Side-chain swaps in a minibinder against UPF0434 protein MCA0634

The starting design is a helical minibinder of 79 residues, modelled with its first and third helices against UPF0434 protein MCA0634. All structures and binding changes described here are computed predictions, not measurements.

Target sequence: MDKRLLEILVCPVCKGGLIYLREQQELVCLADKLAYPIRDDIPVMLDSEARRLSLEEYDALRQRRAAPVA

Starting design: SNESEAEEYVELFEKAIEAVEKWLAKNGKKMSKSRLRKLLRLLKQHKENTKKMKGMSDKDAEDLIAENKILMTDILALL

Co-folded model of the target and the binder:
């Protein structure tokens, strides 16, 4: 998925920003701890279809957001 | 220096609409009539907003950009 497309999508629950997980093919809302799947290059922006983050995933992603942008 | 932020969003919104319309060509027959009608209404509004943004400053386009982000998210939720 084109990285620039992250700029036009928001979390359907909180309207906040999303994190793209390329290997998982997911868009993550860290605030709501939801991972929205990308199917056939189309994000499925429904909370009912979202995977809930494990505590380990949440902690890892939160730590990455706290680190300097690279 | 960068081109205007609004011009970059217009380009992204147009590409996103193209992707949705391609998806509809493949899959639109599977949608209920009411879902399809709602989707087409949101696409129309998104396109109208994108057209209005052309030539706007970044400041003037701010609200339309925010609205189009929400509209695109709602569009994808219908697919």
């Amino acid at each position: 998925m084109d990285k620039r497309l992250l700029e036009i999508l928001v979390c359907p629950v909180c309207k906040g920003g999303l994190i793209y997980l390329r290997e998982q093919q997911e868009l993550v809302c860290l605030a709501d701890k939801l991972a929205y799947p990308i199917r056939d290059d189309i994000p499925v922006m429904l909370d009912s279809e979202a995977r809930r983050l494990s505590l380990e995933e949440y902690d890892a992603l939160r730590q990455r957001r706290a680190a300097p942008v690279a | 220096s960068n081109e205007s932020e609004a011009e970059e969003y217009v380009e992204l919104f147009e590409k996103a609409i193209e992707a949705v319309e391609k998806w509809l060509a493949k899959n639109g027959k599977k949608m209920s009539k009411s879902r399809l009608r709602k989707l087409l209404r949101l696409l129309k509004q998104h396109k109208e907003n994108t057209k209005k943004m052309k030539g706007m400053s970044d400041k003037d386009a701010e609200d339309l950009i925010a609205e189009n982000k929400i509209l695109m998210t709602d569009i994808l939720a219908l697919l």

On the binder's first helix, Tyr9, Leu12 and Phe13 gather around target Ile8, and Leu12 also meets target Arg4. On the third helix, Lys69 lies against target Ile8 and Val10, and Met72 against target Leu9. Binder Thr73 makes a hydrogen bond to the backbone of target Val10 while touching Pro12 and Met45. Farther along, binder Leu76 rests on target Leu9, Pro43 and Met45, and binder Ala77 on target Leu46. Each round makes one swap in the best design so far and is judged against it.

1. Tryptophan in place of Ala77 shifts predicted binding unfavorably. The alanine, near the end of the third helix, sets its methyl group against target Leu46. With tryptophan there is no reliable placement of the binder, so crowding by the large indole ring is only an inference. Alanine stays.

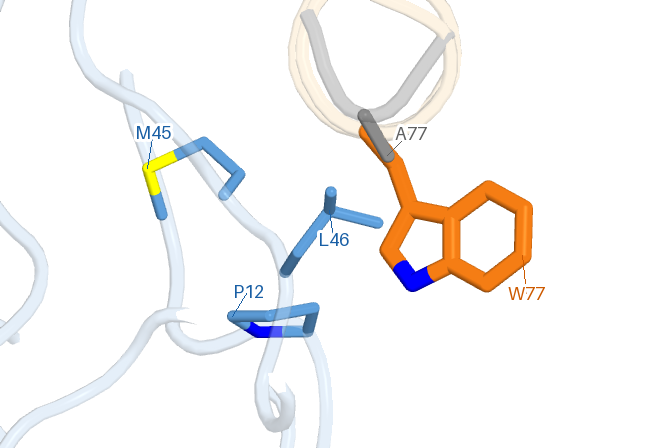
Tryptophan (orange) in place of binder Ala77 (gray), with target Pro12, Met45 and Leu46 in blue. In every panel, a dashed line is a polar contact in that particular model; some don't hold up in repeat predictions, and the text doesn't count them.

2. Introduced into the binder, serine in place of Thr73 gives a predicted affinity that is severely compromised. Threonine both bonds to the backbone of target Val10 and fits against Pro12 and Met45. Serine keeps a hydroxyl but lacks the methyl group, and its complex is uncertain, which suggests that a hydroxyl alone is not enough here. Threonine is retained.

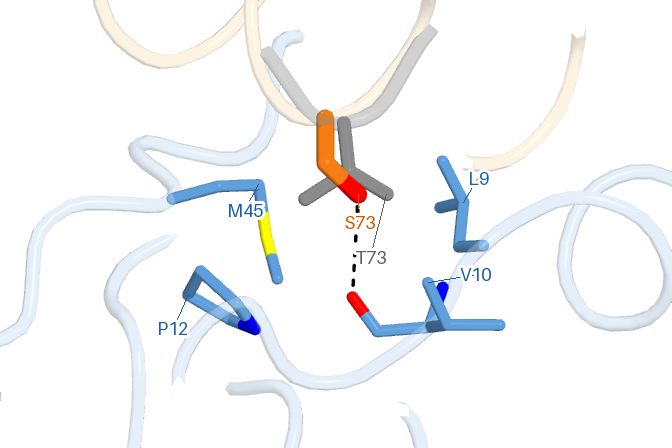
Serine in place of binder Thr73, with target Leu9, Val10, Pro12 and Met45.

3. With lysine in place of Ala77, computed binding is down from that of the starting design. Lysine keeps the contact with target Leu46 and reaches Met45, but binder Thr73 loses its own contact with that methionine. The longer chain may gain its footing at a neighbor's expense, and it is not kept.

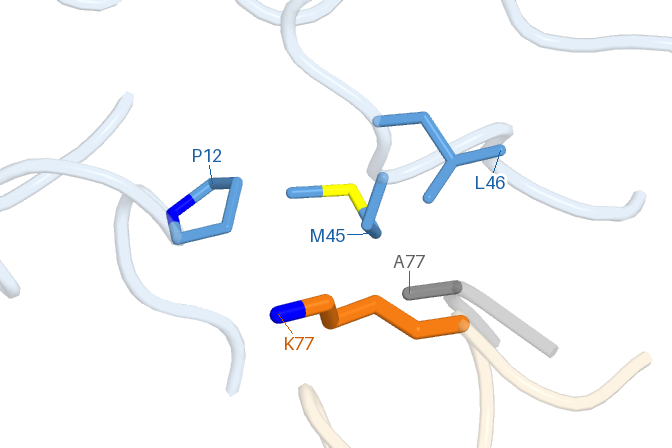
Lysine in place of binder Ala77, shown with target Pro12, Met45 and Leu46.

4. With tryptophan in place of Leu12, the binder's hold is expected to loosen greatly. Leucine lies against target Arg4 and Ile8, whereas the tryptophan variant cannot be positioned with confidence. A broad, rigid ring plausibly fits this face of the target's helix less well than a compact aliphatic group. Leucine remains.

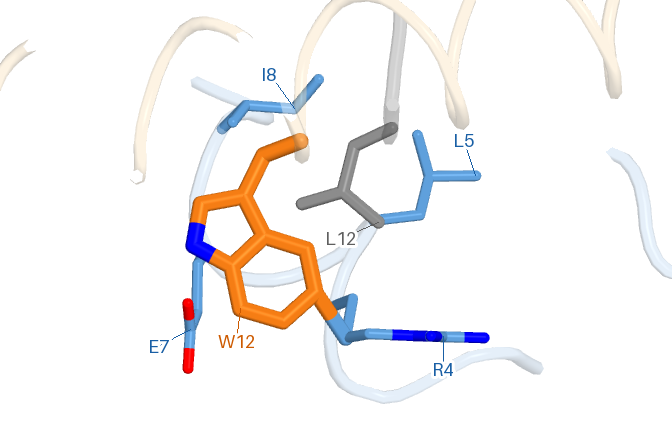
Tryptophan in place of binder Leu12, with target Arg4, Leu5, Glu7 and Ile8.

5. Methionine in place of Trp23 is predicted to be strongly detrimental. The tryptophan, on the first helix, only grazes target Ile42, and the variant has no dependable bound arrangement. So faint a contact does not explain the loss, though the ring might help support the binder's own fold. Trp23 stays.

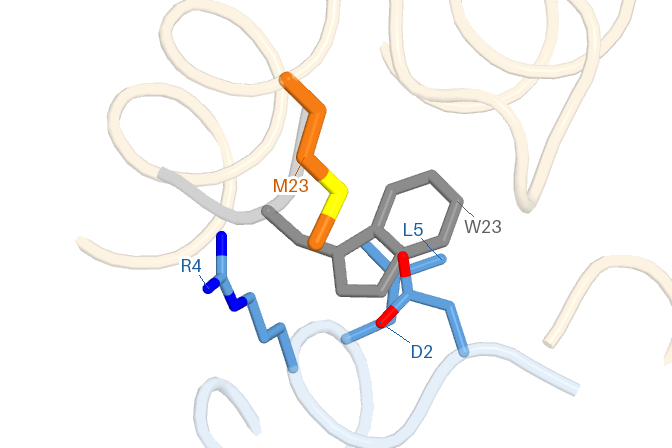
Methionine in place of binder Trp23, with the earlier binder overlaid on the new pose and target Asp2, Arg4 and Leu5 drawn.

6. Leucine in place of Ala77 moves modelled binding in an unfavorable direction. Although leucine is a chemical match for target Leu46, which the alanine touches, no trustworthy complex emerges. Aromatic, charged and aliphatic replacements have all fallen short here, pointing to size as the likely difficulty. Alanine is again retained.

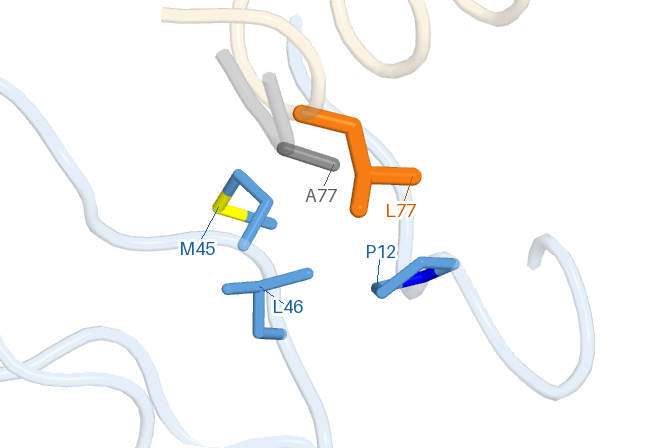
Leucine in place of binder Ala77, with target Pro12, Met45 and Leu46.

7. Glutamate in place of Leu76 gives a computed affinity that is sharply reduced. Leucine covers a nonpolar patch formed by target Leu9, Pro43 and Met45. Where the glutamate would sit is unclear, but burying it there would presumably strip water from a carboxylate without supplying a compensating partner. The swap is dropped.

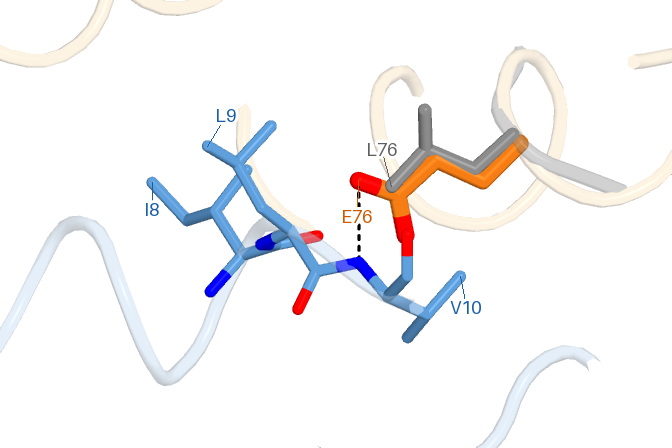
Glutamate in place of binder Leu76, with the earlier binder overlaid on the new pose and target Ile8, Leu9 and Val10 drawn.

8. With arginine in place of Leu76, predicted binding is far down. The leucine's contacts with target Leu9, Pro43 and Met45 again give way to an uncertain complex. Since charges of both signs fare badly, the patch probably calls for a hydrocarbon side chain. The starting design is still the best design so far.

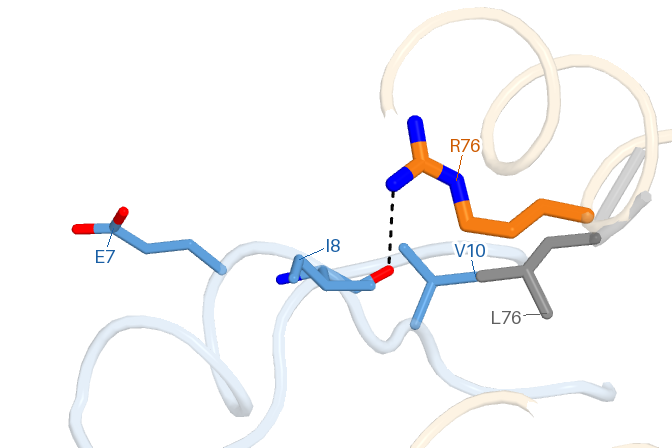
Arginine in place of binder Leu76, with the earlier binder overlaid on the new pose and target Glu7, Ile8 and Val10 drawn.

9. With phenylalanine in place of Ala19, the binder's hold is expected to tighten greatly. Alanine at this first-helix position makes no consistent contact, while the phenyl ring reaches target Met1 and Ile42. Elsewhere, binder Met72 picks up target Ile8, and binder Leu76 lets go of target Met45. The ring appears to fill a nonpolar gap between the target's amino terminus and one of its loops, which a methyl group cannot span. Phe19 is carried forward.

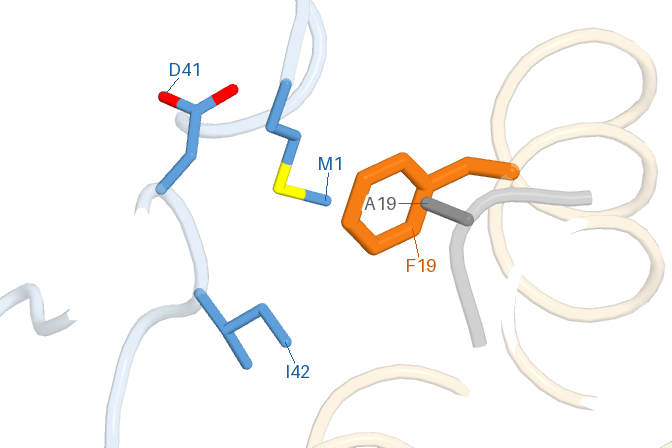
Phenylalanine in place of binder Ala19, with target Met1, Asp41 and Ile42.

10. Arginine in place of binder Lys15 is computed to be largely inconsequential. The lysine touches target Leu5 and sits near the like charge of target Arg4. Arginine preserves both features and adds a salt bridge to target Asp2. That pairing may be worth little in competition with water and with the repulsion unresolved. Lysine stays.

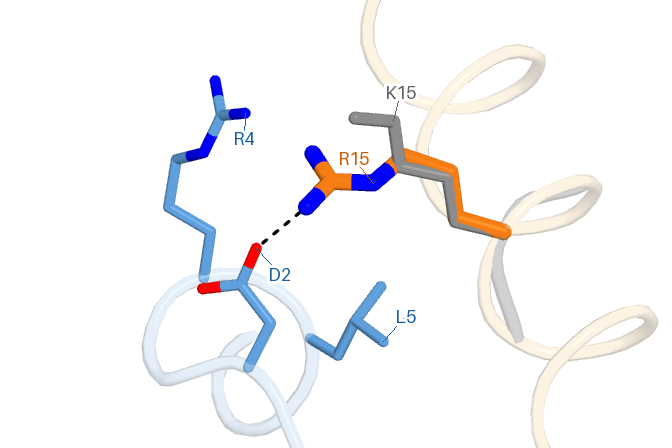
Arginine in place of binder Lys15, with target Asp2, Arg4 and Leu5.

11. Histidine in place of Leu12 shifts predicted binding for the worse. In the best design so far, leucine touches target Arg4, Leu5 and Ile8. Histidine exchanges the Leu5 contact for packing and a hydrogen bond with target Glu7. Binder Lys15 now meets target Arg4, binder Phe19 and Leu76 meet target Leu5, and Phe19 leaves target Met1. The new contacts do not add up to a gain. As with tryptophan, a flat ring seems a poor substitute for leucine, which is kept.

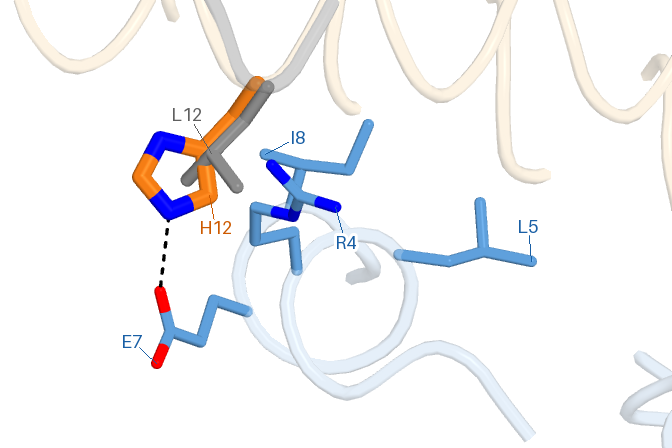
Histidine in place of binder Leu12, with target Arg4, Leu5, Glu7 and Ile8.

12. Introduced into the binder, phenylalanine in place of Ala16 gives an improved predicted affinity. Alanine only brushes target Leu5 and Ile8, whereas the ring settles against Met1 and Leu5. Binder Leu76 regains target Met45, while binder Lys69, Thr73 and Ala77 lose packing against target Ile8, Val10 and Met45, respectively. Lying one helical turn from Phe19, the new ring probably extends the same hydrophobic surface. The best design so far now carries both phenylalanines.

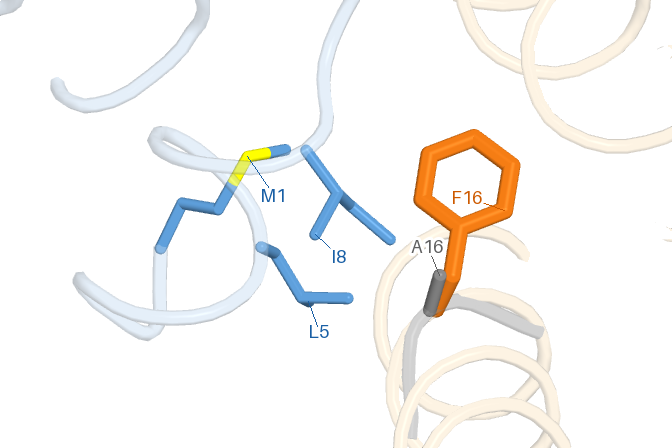
Phenylalanine in place of binder Ala16, with target Met1, Leu5 and Ile8.

13. With histidine in place of Tyr9, modelled binding is essentially flat. Tyrosine leans on target Ile8, which the smaller histidine hardly reaches. Binder Leu12 and Phe13 also cover that isoleucine, perhaps making the weakened contact easy to spare. Tyrosine remains.

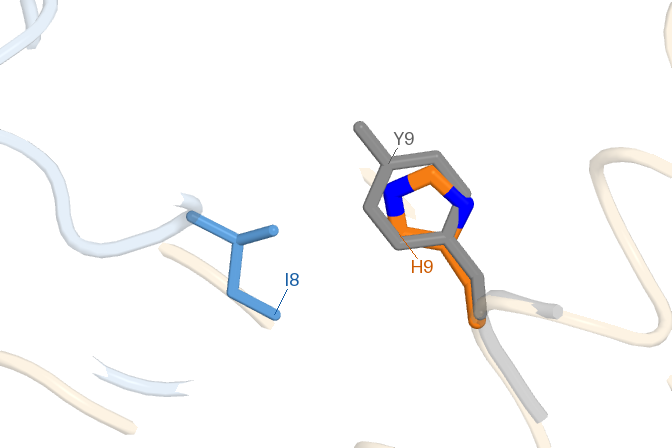
Histidine in place of binder Tyr9, with target Ile8.

14. With tyrosine in place of Thr73, the binder's hold is predicted to loosen sharply. Tyrosine still bonds to the backbone of target Val10 and touches Met45, but trades Pro12 for Leu9. Binder Phe19 gains target Asp41, while binder Phe13, Lys69 and Ile70 part from target Ile8, Val10 and Lys15, respectively. The bulky ring seems to preserve the hydrogen bond at the cost of packing along both helices. The swap is discarded.

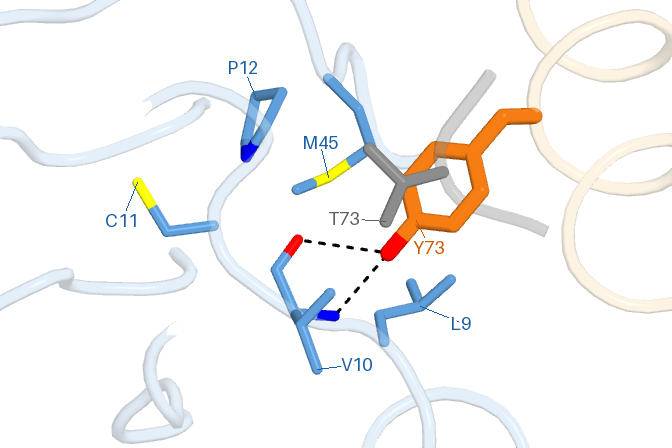
Tyrosine in place of binder Thr73, with target Leu9, Val10, Cys11, Pro12 and Met45.

15. For glutamine in place of binder Lys15, the computed verdict is roughly neutral. Glutamine removes the positive charge near target Arg4 and makes only glancing contact with target Asp2, Arg4 and Leu5. Neither this relief nor arginine's salt bridge makes a clear difference, so the position probably contributes little. Lysine is retained.

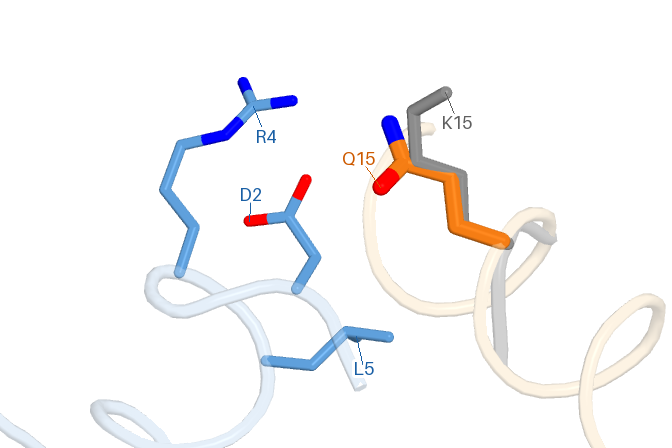
Glutamine in place of binder Lys15, with target Asp2, Arg4 and Leu5.

16. Arginine in place of Thr73 shifts predicted binding very unfavorably. Threonine's hydrogen bond to target Val10 and its fit against Pro12 and Met45 are replaced by no convincing arrangement. Taken with serine and tyrosine, this suggests that the loop suits a short, branched side chain offering both a hydroxyl and a methyl group. Threonine stays.

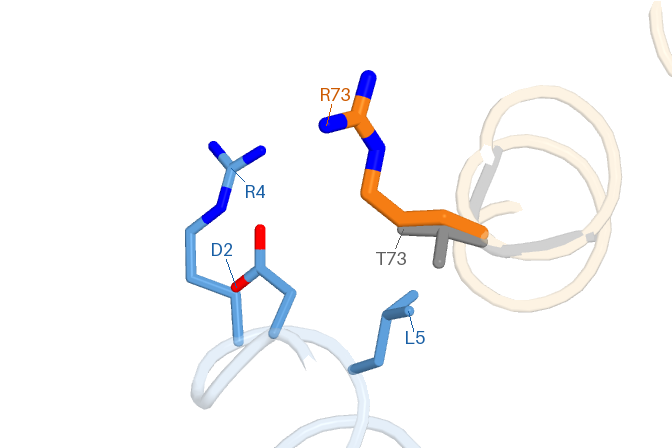
Arginine in place of binder Thr73, with the earlier binder overlaid on the new pose and target Asp2, Arg4 and Leu5 drawn.

17. Asparagine in place of Ile70 gives a modelled affinity that is about conserved. Both side chains lie against the target's Lys15 from the binder's third helix. A flexible lysine, with a hydrocarbon stem and a charged tip, can plausibly accommodate either a nonpolar or a polar neighbor. Isoleucine is kept.

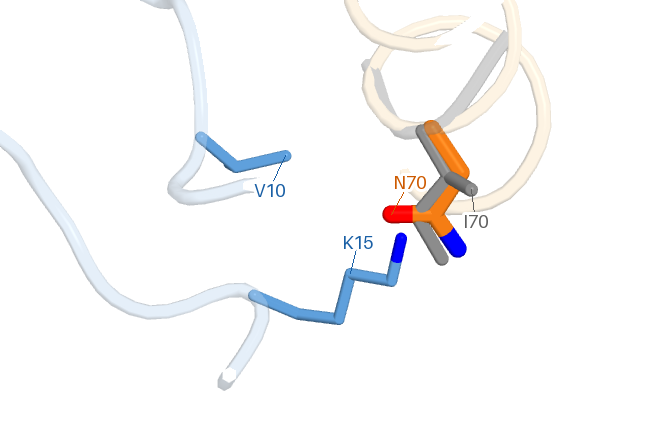
Asparagine in place of binder Ile70, with target Val10 and Lys15.

18. With aspartate in place of Glu11, the binder's grip is expected to stay much the same. Glutamate forms a salt bridge with target Arg4, while aspartate, shorter by a methylene group, makes no lasting contact. The bridge apparently adds little, as is common for ion pairs open to water. Glutamate remains.

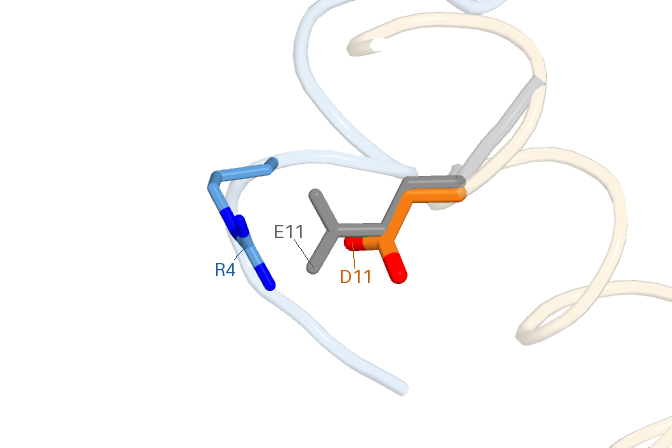
Aspartate in place of binder Glu11, with target Arg4.

The best design overall is that of round 12, with phenylalanine in place of both Ala16 and Ala19. Its predicted binding is far better than that of the starting design, and its interface is modelled with confidence.

Final design: SNESEAEEYVELFEKFIEFVEKWLAKNGKKMSKSRLRKLLRLLKQHKENTKKMKGMSDKDAEDLIAENKILMTDILALL

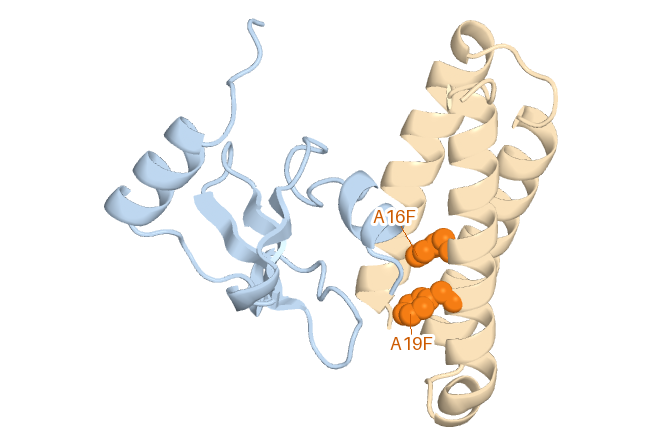
The whole final complex, with the target in pale blue, the binder in pale orange, and binder Phe16 and Phe19 as orange spheres.

Against this target, the predictions favor a broad nonpolar face together with a closely fitted backbone hydrogen bond. On the binder's first helix, they favor phenylalanine at positions 16 and 19 to cover target Met1, Leu5 and Ile42, and leucine at 12 against target Arg4, Leu5 and Ile8. They also favor keeping Trp23, for reasons its contacts leave open. On the third helix, they favor threonine at 73 to bond to the backbone of target Val10, leucine at 76 to cover target Met1, Leu9, Pro43 and Met45, and a small alanine at 77 beside target Leu46.

The changes to avoid in the binder, by the same predictions, are charge at 76, added bulk at 77, rings at 12, and either trimming or enlarging Thr73. Binder positions 9, 11, 15 and 70 tolerate the swaps tried, and making or breaking a salt bridge to target Asp2 or Arg4 has little computed effect. Large hydrophobic side chains are favored where a small residue falls short of the target's nonpolar surface, and disfavored where the existing residue already fits against it.